The site on this bacterial DUF4258 domain-containing protein posed a mixed chemical problem. Its helices exposed methionine, leucine and tyrosine side chains among acidic and basic ones, so a binder had to cover a greasy surface while accommodating charges of both signs. The binder was a 118-residue nanobody, and residues are numbered sequentially along each chain, without an antibody numbering scheme. All structures and binding outcomes here were computed predictions, and none came from an experiment.

Target sequence: MNTRHAEIRAQQRGIPPMVEQLLDLYGQEEYDGRGAITLYLNKNSIRNMERDLGRRAVSRLAEWFDAYKVKTTDGRTITIGHRTRRLRRK

Starting nanobody: EVQLVESGGRLVRTGGSLRLSCAASGSTFRVLWDGWFRQAPGKEREVVALILYPRGSIWHADFVKGRFTISRDNAKNTVYLQMNSLKPEDTAVYYCAAKLGPKGPLYWGQGTQVTVSS

Predicted starting complex, target first:
């Protein structure tokens, strides 16, 4: 019932609803071959969002660019979270 | 192939209300989102509100939160922007837009002028 226990809930806590919807619309899809699709924002995704929504609007979302979503092929959400694979640079 | 026509822009006083309409015609299969944008003189165009499909999720920019509401009448193929508590800073040309497909074209209307006076 309550997902506060899992890392999924902790990761989801800070993700605005608009970010989940943008993952659905602009995210790169990767199918695992077994019924799950991972959505994430790559450089092309961000470029397309900037083209459509403007750089200012998209820049306000930069803290969420490591967000991802996993769903079934029929659209049911399995998980939403942050990839956390980043290196500190300069 | 898709035509968007805005209407409803006019001069209103600070604190007033106004509803903009965006009628769509032509082939509109597989619309990913409908949106309202605005552009004030000398400024970049900025997104005001979006309806994201198929779930119909609604997003409003922070600068209009609580004052503007986007909605859609599917039977009329028309998107609305209800604008309340208008401020002089809301003065701009308002454009509706529709996105067809992830790599598809982004269609724009011609724009409708909203002017908010003191």
């Amino acid at each position: 019932m309550n997902t506060r226990h899992a890392e999924i809930r902790a990761q989801q806590r800070g993700i605005p609803p608009m970010v989940e919807q943008l993952l659905d619309l602009y995210g790169q899809e990767e199918y695992d071959g077994r019924g799950a699709i991972t959505l994430y924002l790559n450089k092309n995704s961000i470029r397309n969002m900037e083209r459509d929504l403007g750089r200012r609007a998209v820049s306000r979302l930069a803290e969420w660019f490591d967000a991802y979503k996993v769903k079934t092929t029929d659209g049911r959400t399995i998980t939403i979270g942050h990839r956390t694979r980043r290196l500190r640079r300069k | 192939e898709v035509q968007l026509v805005e209407s409803g822009g006019r001069l209103v006083r600070t604190g007033g209300s106004l509803r903009l309409s965006c009628a769509a015609s032509g082939s509109t299969f597989r619309v990913l989102w409908d949106g309202w944008f605005r552009q004030a003189p000398g400024k970049e165009r900025e997104v005001v509100a979006l309806i994201l499909y198929p779930r119909g999720s609604i997003w409003h920019a922070d600068f209009v939160k609580g004052r503007f509401t986007i909605s859609r009448d599917n039977a009329k193929n028309t998107v609305y922007l209800q604008m309340n508590s208008l401020k002089p800073e809301d003065t701009a040309v308002y454009y509706c837009a529709a996105k067809l497909g992830p790599k598809g074209p982004l269609y724009w209307g011609q724009g409708t002028q909203v002017t908010v006076s003191s």

In the starting model, CDR1 placed Leu32 on target Leu25 and Trp33 against target Tyr26 and Leu53. CDR2 covered target Met18 and Gln21, while CDR3 met target Asp52. From the framework, Phe37 touched target Leu53 and Glu46 formed a salt bridge with target Arg56. Each mutant was made from the best design so far.

The L52Q/L106F mutant's predicted grip on the target was far looser than that of the starting design. Binder Leu52 had rested on target Gln21, and binder Leu106 on target Asp52. The mutant could not be placed reliably, so its contacts were unknown. Either the polar amide at 52 or the bulky ring at 106 could have been responsible, and neither was kept.

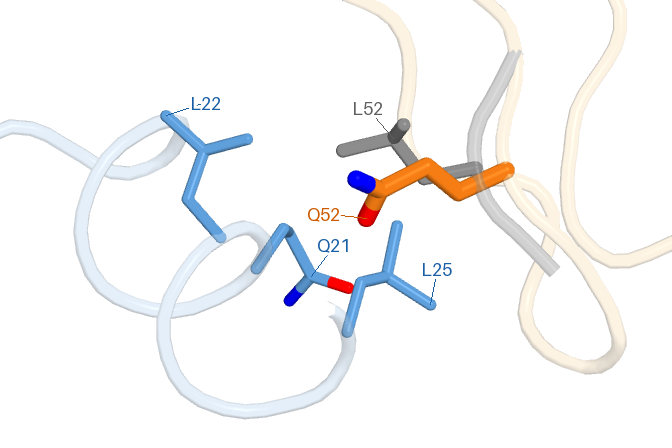
L52Q overlaid on the earlier design's pose, with the old side chain in gray, the new one in orange and target Gln21, Leu22 and Leu25 in blue. In every panel, a dashed line is a polar contact in that particular model; some don't hold up in repeat predictions, and the text doesn't count them.

With L32I and L50M, predicted binding was essentially unaffected. Binder Ile32 lay against target Leu25 and binder Met50 against target Leu53, just as the two leucines had. Both substitutions preserved hydrophobic character, which fitted the similar result, although opposing effects could also have cancelled. The starting design stayed in place.

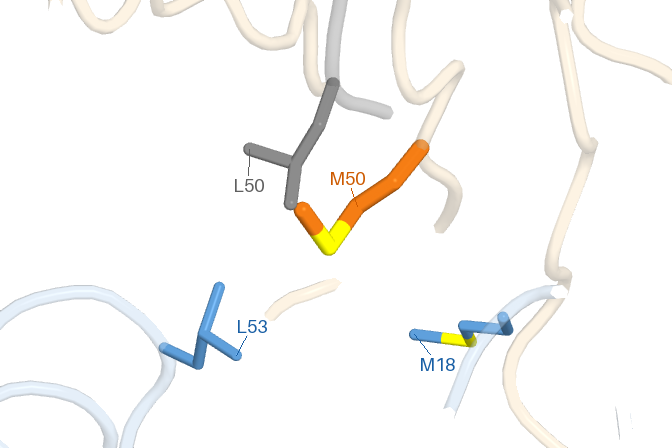
L50M beside target Met18 and Leu53.

Following L52F, the modelled complex showed about the same binding. The larger ring in CDR2 retained the contact with target Gln21 and also reached Met18 and Leu25, but binder Trp33 lost its hydrogen bond to target Tyr26. The added packing may have been offset by that loss, and the mutant was not adopted.

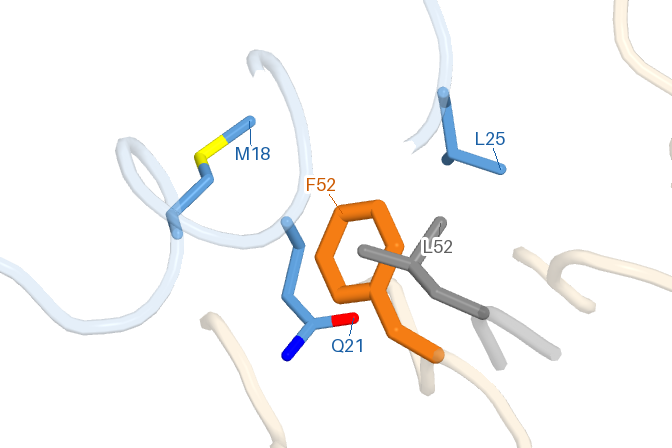
L52F with target Met18, Gln21 and Leu25.

Compared with the best design so far, W33N was predicted to bind worse. The binder's tryptophan had done two jobs, hydrogen bonding to target Tyr26 and covering target Leu53. No dependable pose emerged for the mutant. Asparagine can form hydrogen bonds too, but it probably lacked the reach and nonpolar surface to replace the indole.

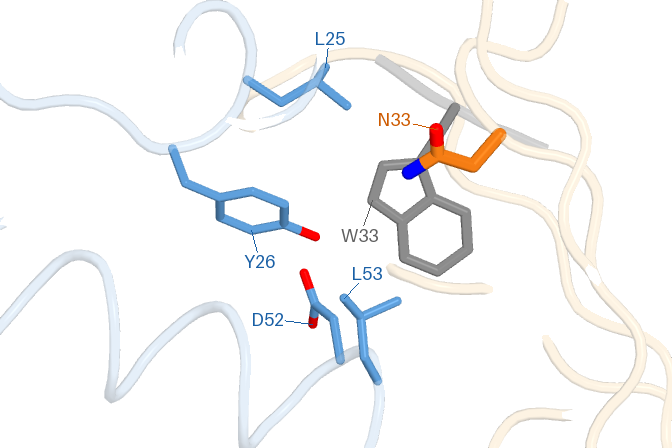
W33N near target Leu25, Tyr26, Asp52 and Leu53.

For W33Y with K99W, the computed change in binding was a large decrease. Binder Lys99 in CDR3 had formed a salt bridge with target Asp52, despite lying near the positive charge of target Arg51. Tryptophan removed that lysine's charge and added bulk, while the ring facing target Tyr26 changed as well. The new arrangement was uncertain, and the two effects could not be separated.

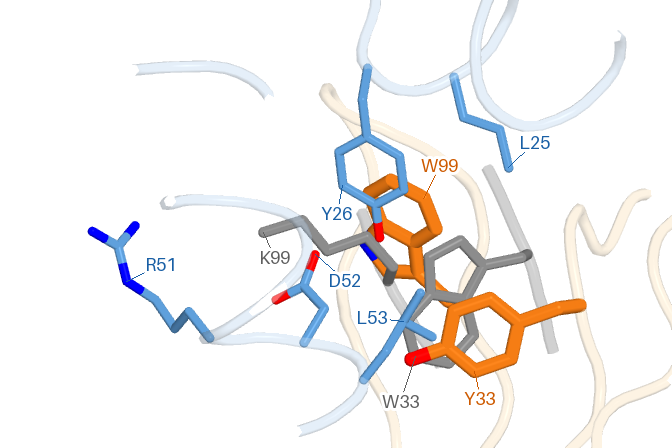
K99W and W33Y with target Leu25, Tyr26, Arg51, Asp52 and Leu53.

The prediction for L52Q with L106R was much weaker binding. Arginine might seem a natural partner for target Asp52, which binder Leu106 had touched, but there was no trustworthy pose to support such a pairing. Both substitutions replaced interface leucines with polar side chains, plausibly making the binder surface facing target Gln21 and Asp52 more costly to bury.

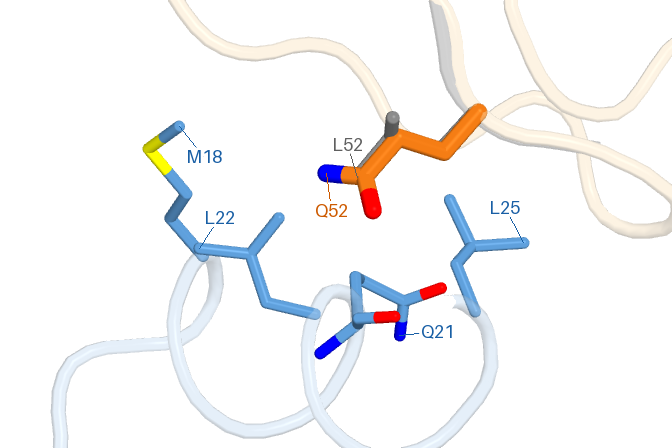
L52Q overlaid on the earlier design's pose, near target Met18, Gln21, Leu22 and Leu25.

The W59A mutant's hold on the target was predicted to be looser. Binder Trp59 in CDR2 had lain against target Met18, a favorable kind of pairing between an aromatic face and a polarizable, sulfur-containing side chain. The mutant's position was unresolved, but alanine's methyl group was presumably too small to cover the methionine.

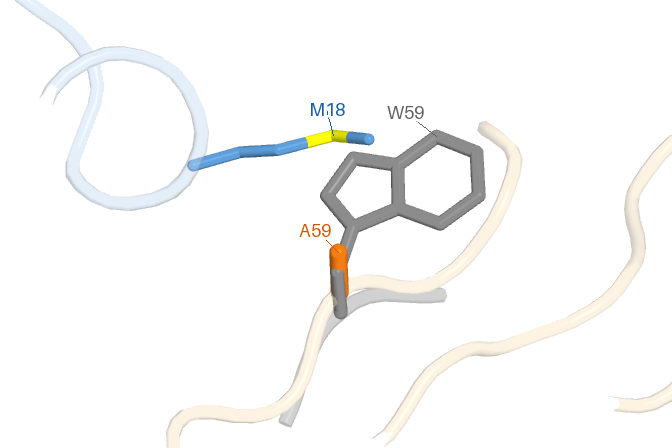
W59A overlaid on the earlier design's pose, next to target Met18.

With R55D and L106I, modelled binding was worse. Binder Arg55 in CDR2 had formed salt bridges with target Glu20 and Asp24, while sitting near target Lys69. Aspartate would be expected to repel both acids, even if it suited the lysine. However, the pose was unreliable, and the altered branching at binder position 106, beside target Asp52, could also have contributed.

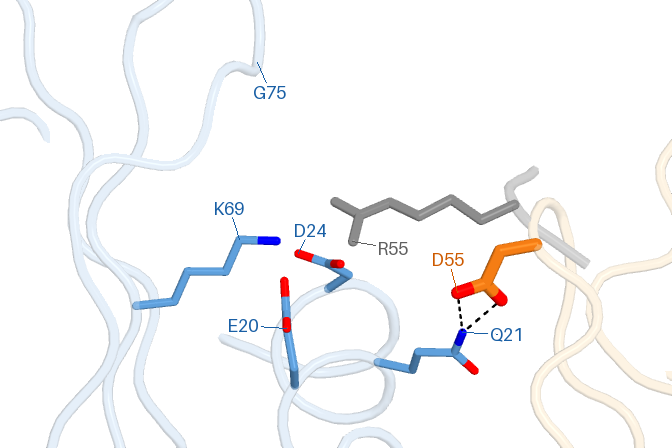
R55D among target Glu20, Gln21, Asp24 and Lys69.

Following L32I alone, the complex showed improved predicted binding, and this mutant became the best design so far. Binder Ile32 still rested on target Leu25. Elsewhere, binder Ser57 gained a backbone hydrogen bond to target Gln21, while binder Phe37 and Leu106 lost their packing against target Leu53 and Asp52, respectively. The β-branched side chain may have shifted how the nanobody sat. The result also suggested that L50M had masked a benefit in the earlier pair.

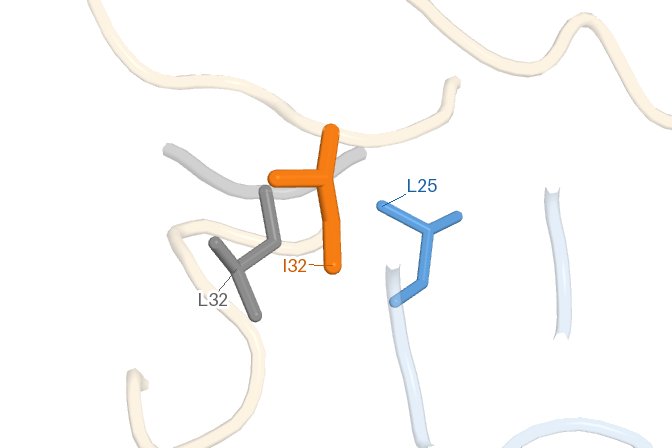
L32I against target Leu25.

Against this new best design, I32M was predicted to bind about equally well. Methionine maintained the contact with target Leu25, and binder Leu106 returned to target Asp52, but the salt bridge between binder Glu46 and target Arg56 disappeared. Position 32 seemed to accept differently shaped nonpolar side chains. Ile32 was retained.

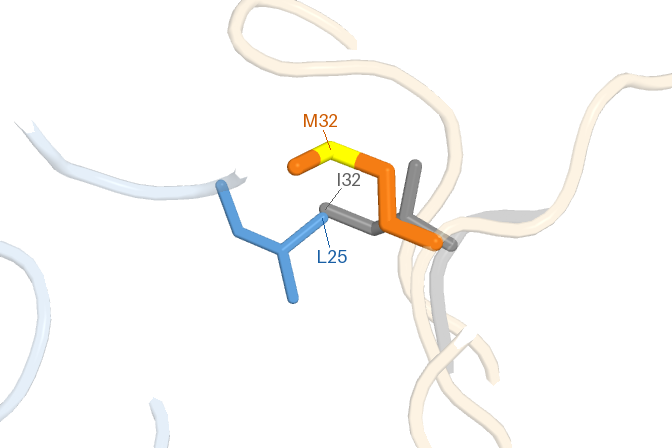
I32M against target Leu25.

The W33Y/I58T mutant's computed grip was looser than before. Binder Tyr33 preserved the hydrogen bond to target Tyr26 but leaned on target Leu25 instead of Asp52 and Leu53. Binder Phe37 and Leu106 regained their contacts, whereas binder Arg55 and Ser57 lost theirs with target Gln21, and binder Lys99 stopped packing against target Asp52. Neither residue at binder position 58 touched the target consistently, so any effect there was probably indirect.

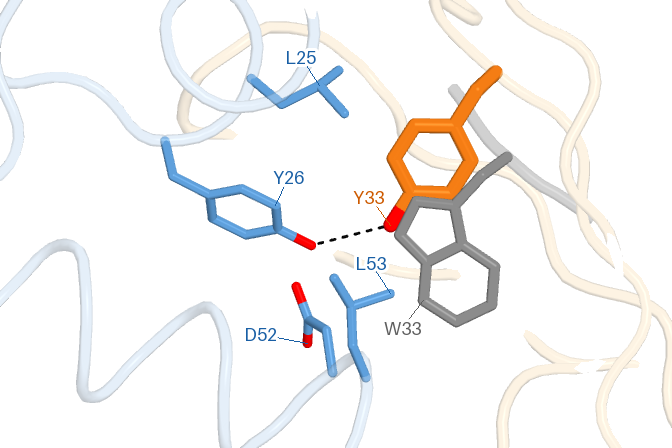
W33Y with target Leu25, Tyr26, Asp52 and Leu53.

With W33Y and L52F, predicted binding was better, and both substitutions were carried forward. Binder Tyr33 again engaged target Leu25 and Tyr26. Binder Phe52 covered target Met18 and Gln21, whereas the leucine in this background had also reached Leu22 and Leu25. Binder Phe37, Lys99 and Leu106 gained packing against target Leu53, Leu25 and Asp52, respectively. In exchange, binder Arg55 let go of target Glu20 and Gln21, and binder Ser57 lost its backbone hydrogen bond. Neither substitution had produced an improvement in its earlier settings, so the two rings may have depended on each other or on Ile32.

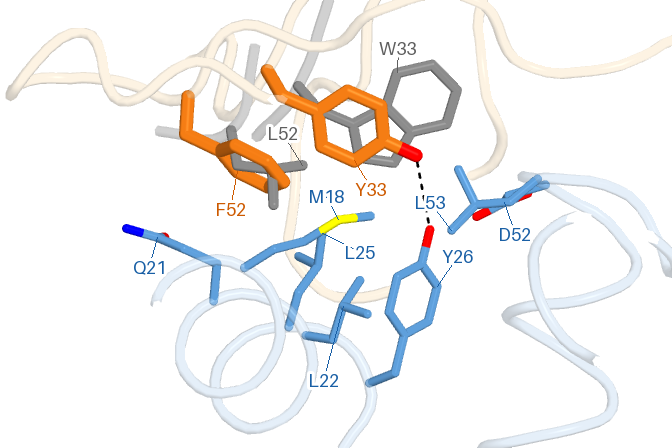
W33Y and L52F with target Met18, Gln21, Leu22, Leu25, Tyr26, Asp52 and Leu53.

For F52S with G101T, the computed change in binding was a steep decrease. Serine removed the ring that had covered target Met18 and Gln21. Threonine added a branched side chain at a CDR3 glycine that had only grazed target Leu25. Lost packing or a strained loop could each have explained the result, and no credible pose was available to distinguish them.

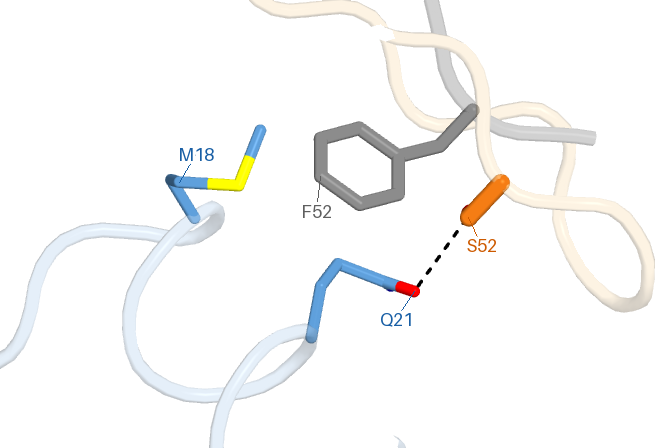
F52S near target Met18 and Gln21.

The prediction for L50I was weaker binding. Binder Leu50 in CDR2 had sat against target Leu53, whereas isoleucine only brushed that residue and target Met18. The two side chains are isomers, so the likely cause was shape: branching closer to the backbone seemed to fill this space less well.

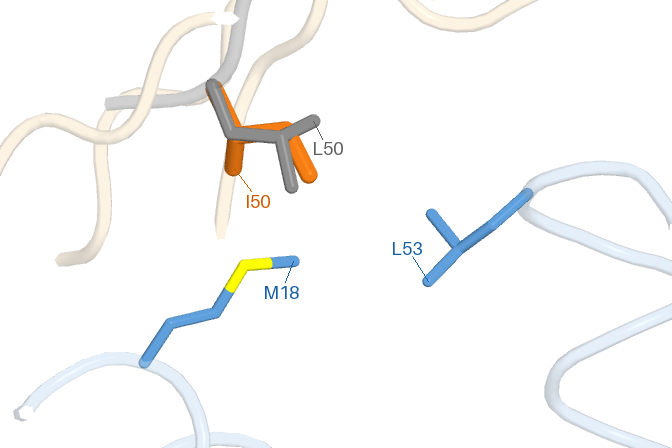
L50I beside target Met18 and Leu53.

The F52P/L106K mutant's predicted hold was far looser. Proline took away the aromatic surface facing target Met18 and Gln21 and may have distorted CDR2. Lysine offered a positive charge where binder Leu106 had met target Asp52, but the model settled on no clear arrangement. Neither substitution could be blamed alone.

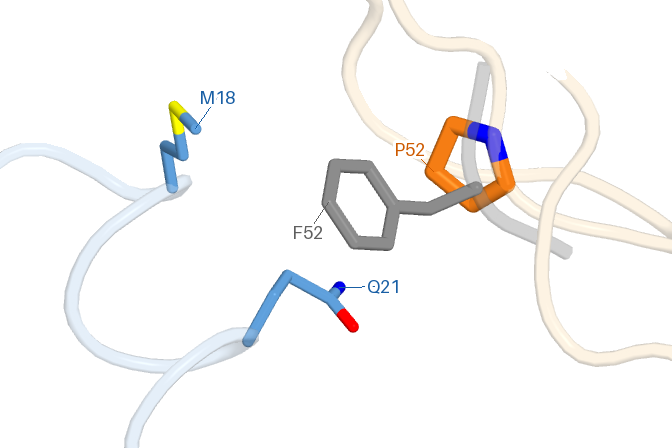
F52P overlaid on the earlier design's pose, near target Met18 and Gln21.

With I32P and P102G, modelled binding was about unchanged. Binder Pro32 still supplied a nonpolar contact to target Leu25, and CDR3 position 102 remained at the very edge of that same residue. Binder Lys99 lost its own contact with that leucine. The result again suggested tolerance at position 32, but the pair was not carried forward.

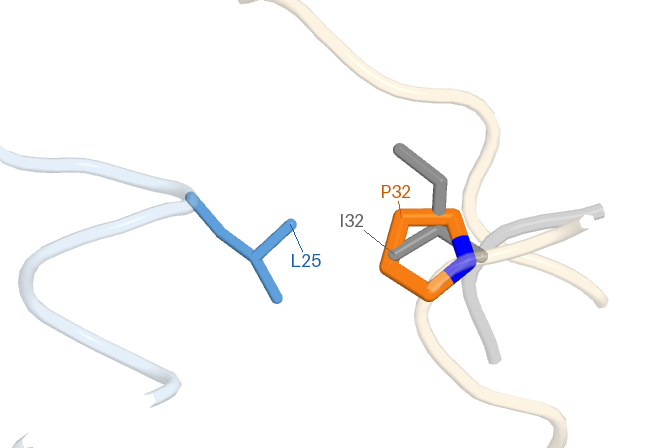
I32P against target Leu25.

Following L106F, the complex showed severely impaired predicted binding. Binder Leu106 had fitted against target Asp52, and the mutant could not be positioned with confidence. A larger, rigid ring probably did not fit there. Because L106F was damaging by itself here, the earlier L52Q/L106F result could not be taken as proof against glutamine.

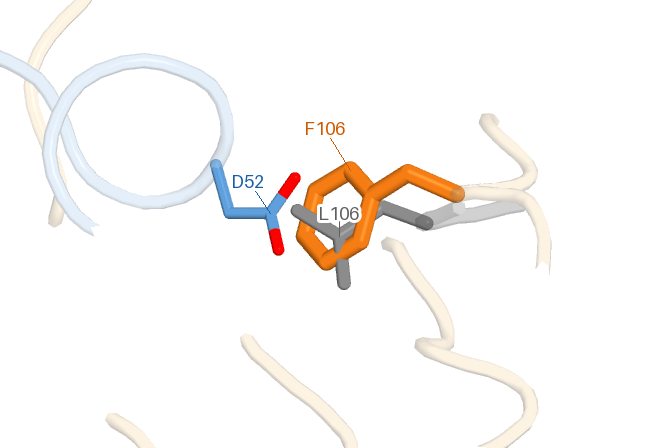
L106F beside target Asp52.

Compared with the best design so far, P54K with S57I was predicted to bind far better, and both were kept. Binder Ser57 had only skimmed target Gln21, whereas Ile57 packed against both Gln21 and Pro17, extending the nonpolar coverage by CDR2. Binder position 54 made no lasting target contact as either proline or lysine. The new packing was the visible explanation, but replacing the proline could also have reshaped the loop, and neither substitution was tested alone.

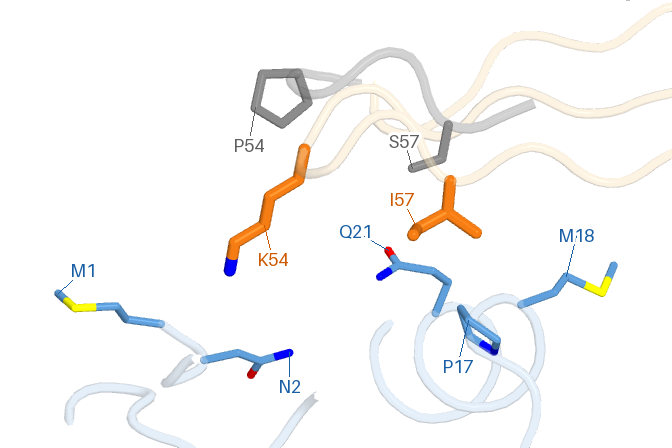
S57I and P54K with target Asn2, Pro17, Met18 and Gln21.

The best design overall carried L32I, W33Y, L52F, P54K and S57I. It was predicted to bind far better than the starting nanobody, with a confidently modelled interface.

Final nanobody: EVQLVESGGRLVRTGGSLRLSCAASGSTFRVIYDGWFRQAPGKEREVVALIFYKRGIIWHADFVKGRFTISRDNAKNTVYLQMNSLKPEDTAVYYCAAKLGPKGPLYWGQGTQVTVSS

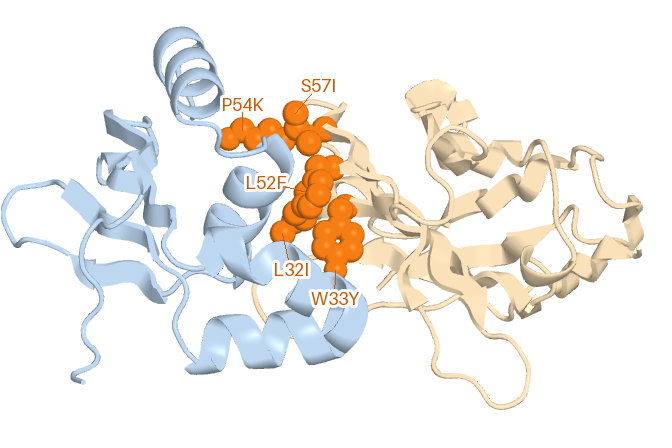
The whole final complex, with the target in pale blue, the binder in pale orange and the side chains that differ from the start as orange spheres.

Overall, the predictions favored closely fitted nonpolar coverage of the target helix bearing Pro17, Met18, Gln21 and Leu25. On the binder, this meant isoleucine at 57, phenylalanine at 52, tryptophan at 59 and a nonpolar residue at 32, where isoleucine outperformed leucine. Binder position 33 was best served by an aromatic residue able to hydrogen bond to target Tyr26, with tyrosine favored in the company of Phe52. Binder Phe37 and Leu50 covered target Leu53, and binder Leu106 lay against target Asp52.

Around this core, the final model paired binder Lys99, Glu46 and Asp62 with target Asp52, Arg56 and Arg60, respectively, although no single substitution tested these salt bridges. The predictions disfavored small replacements at binder positions 33 and 59, isoleucine at 50 and phenylalanine at 106. Polar residues or proline at 52, positive charges at 106, aspartate at 55 and tryptophan at 99 also appeared in designs predicted to bind worse, but always alongside a second substitution, so the case against each was less certain.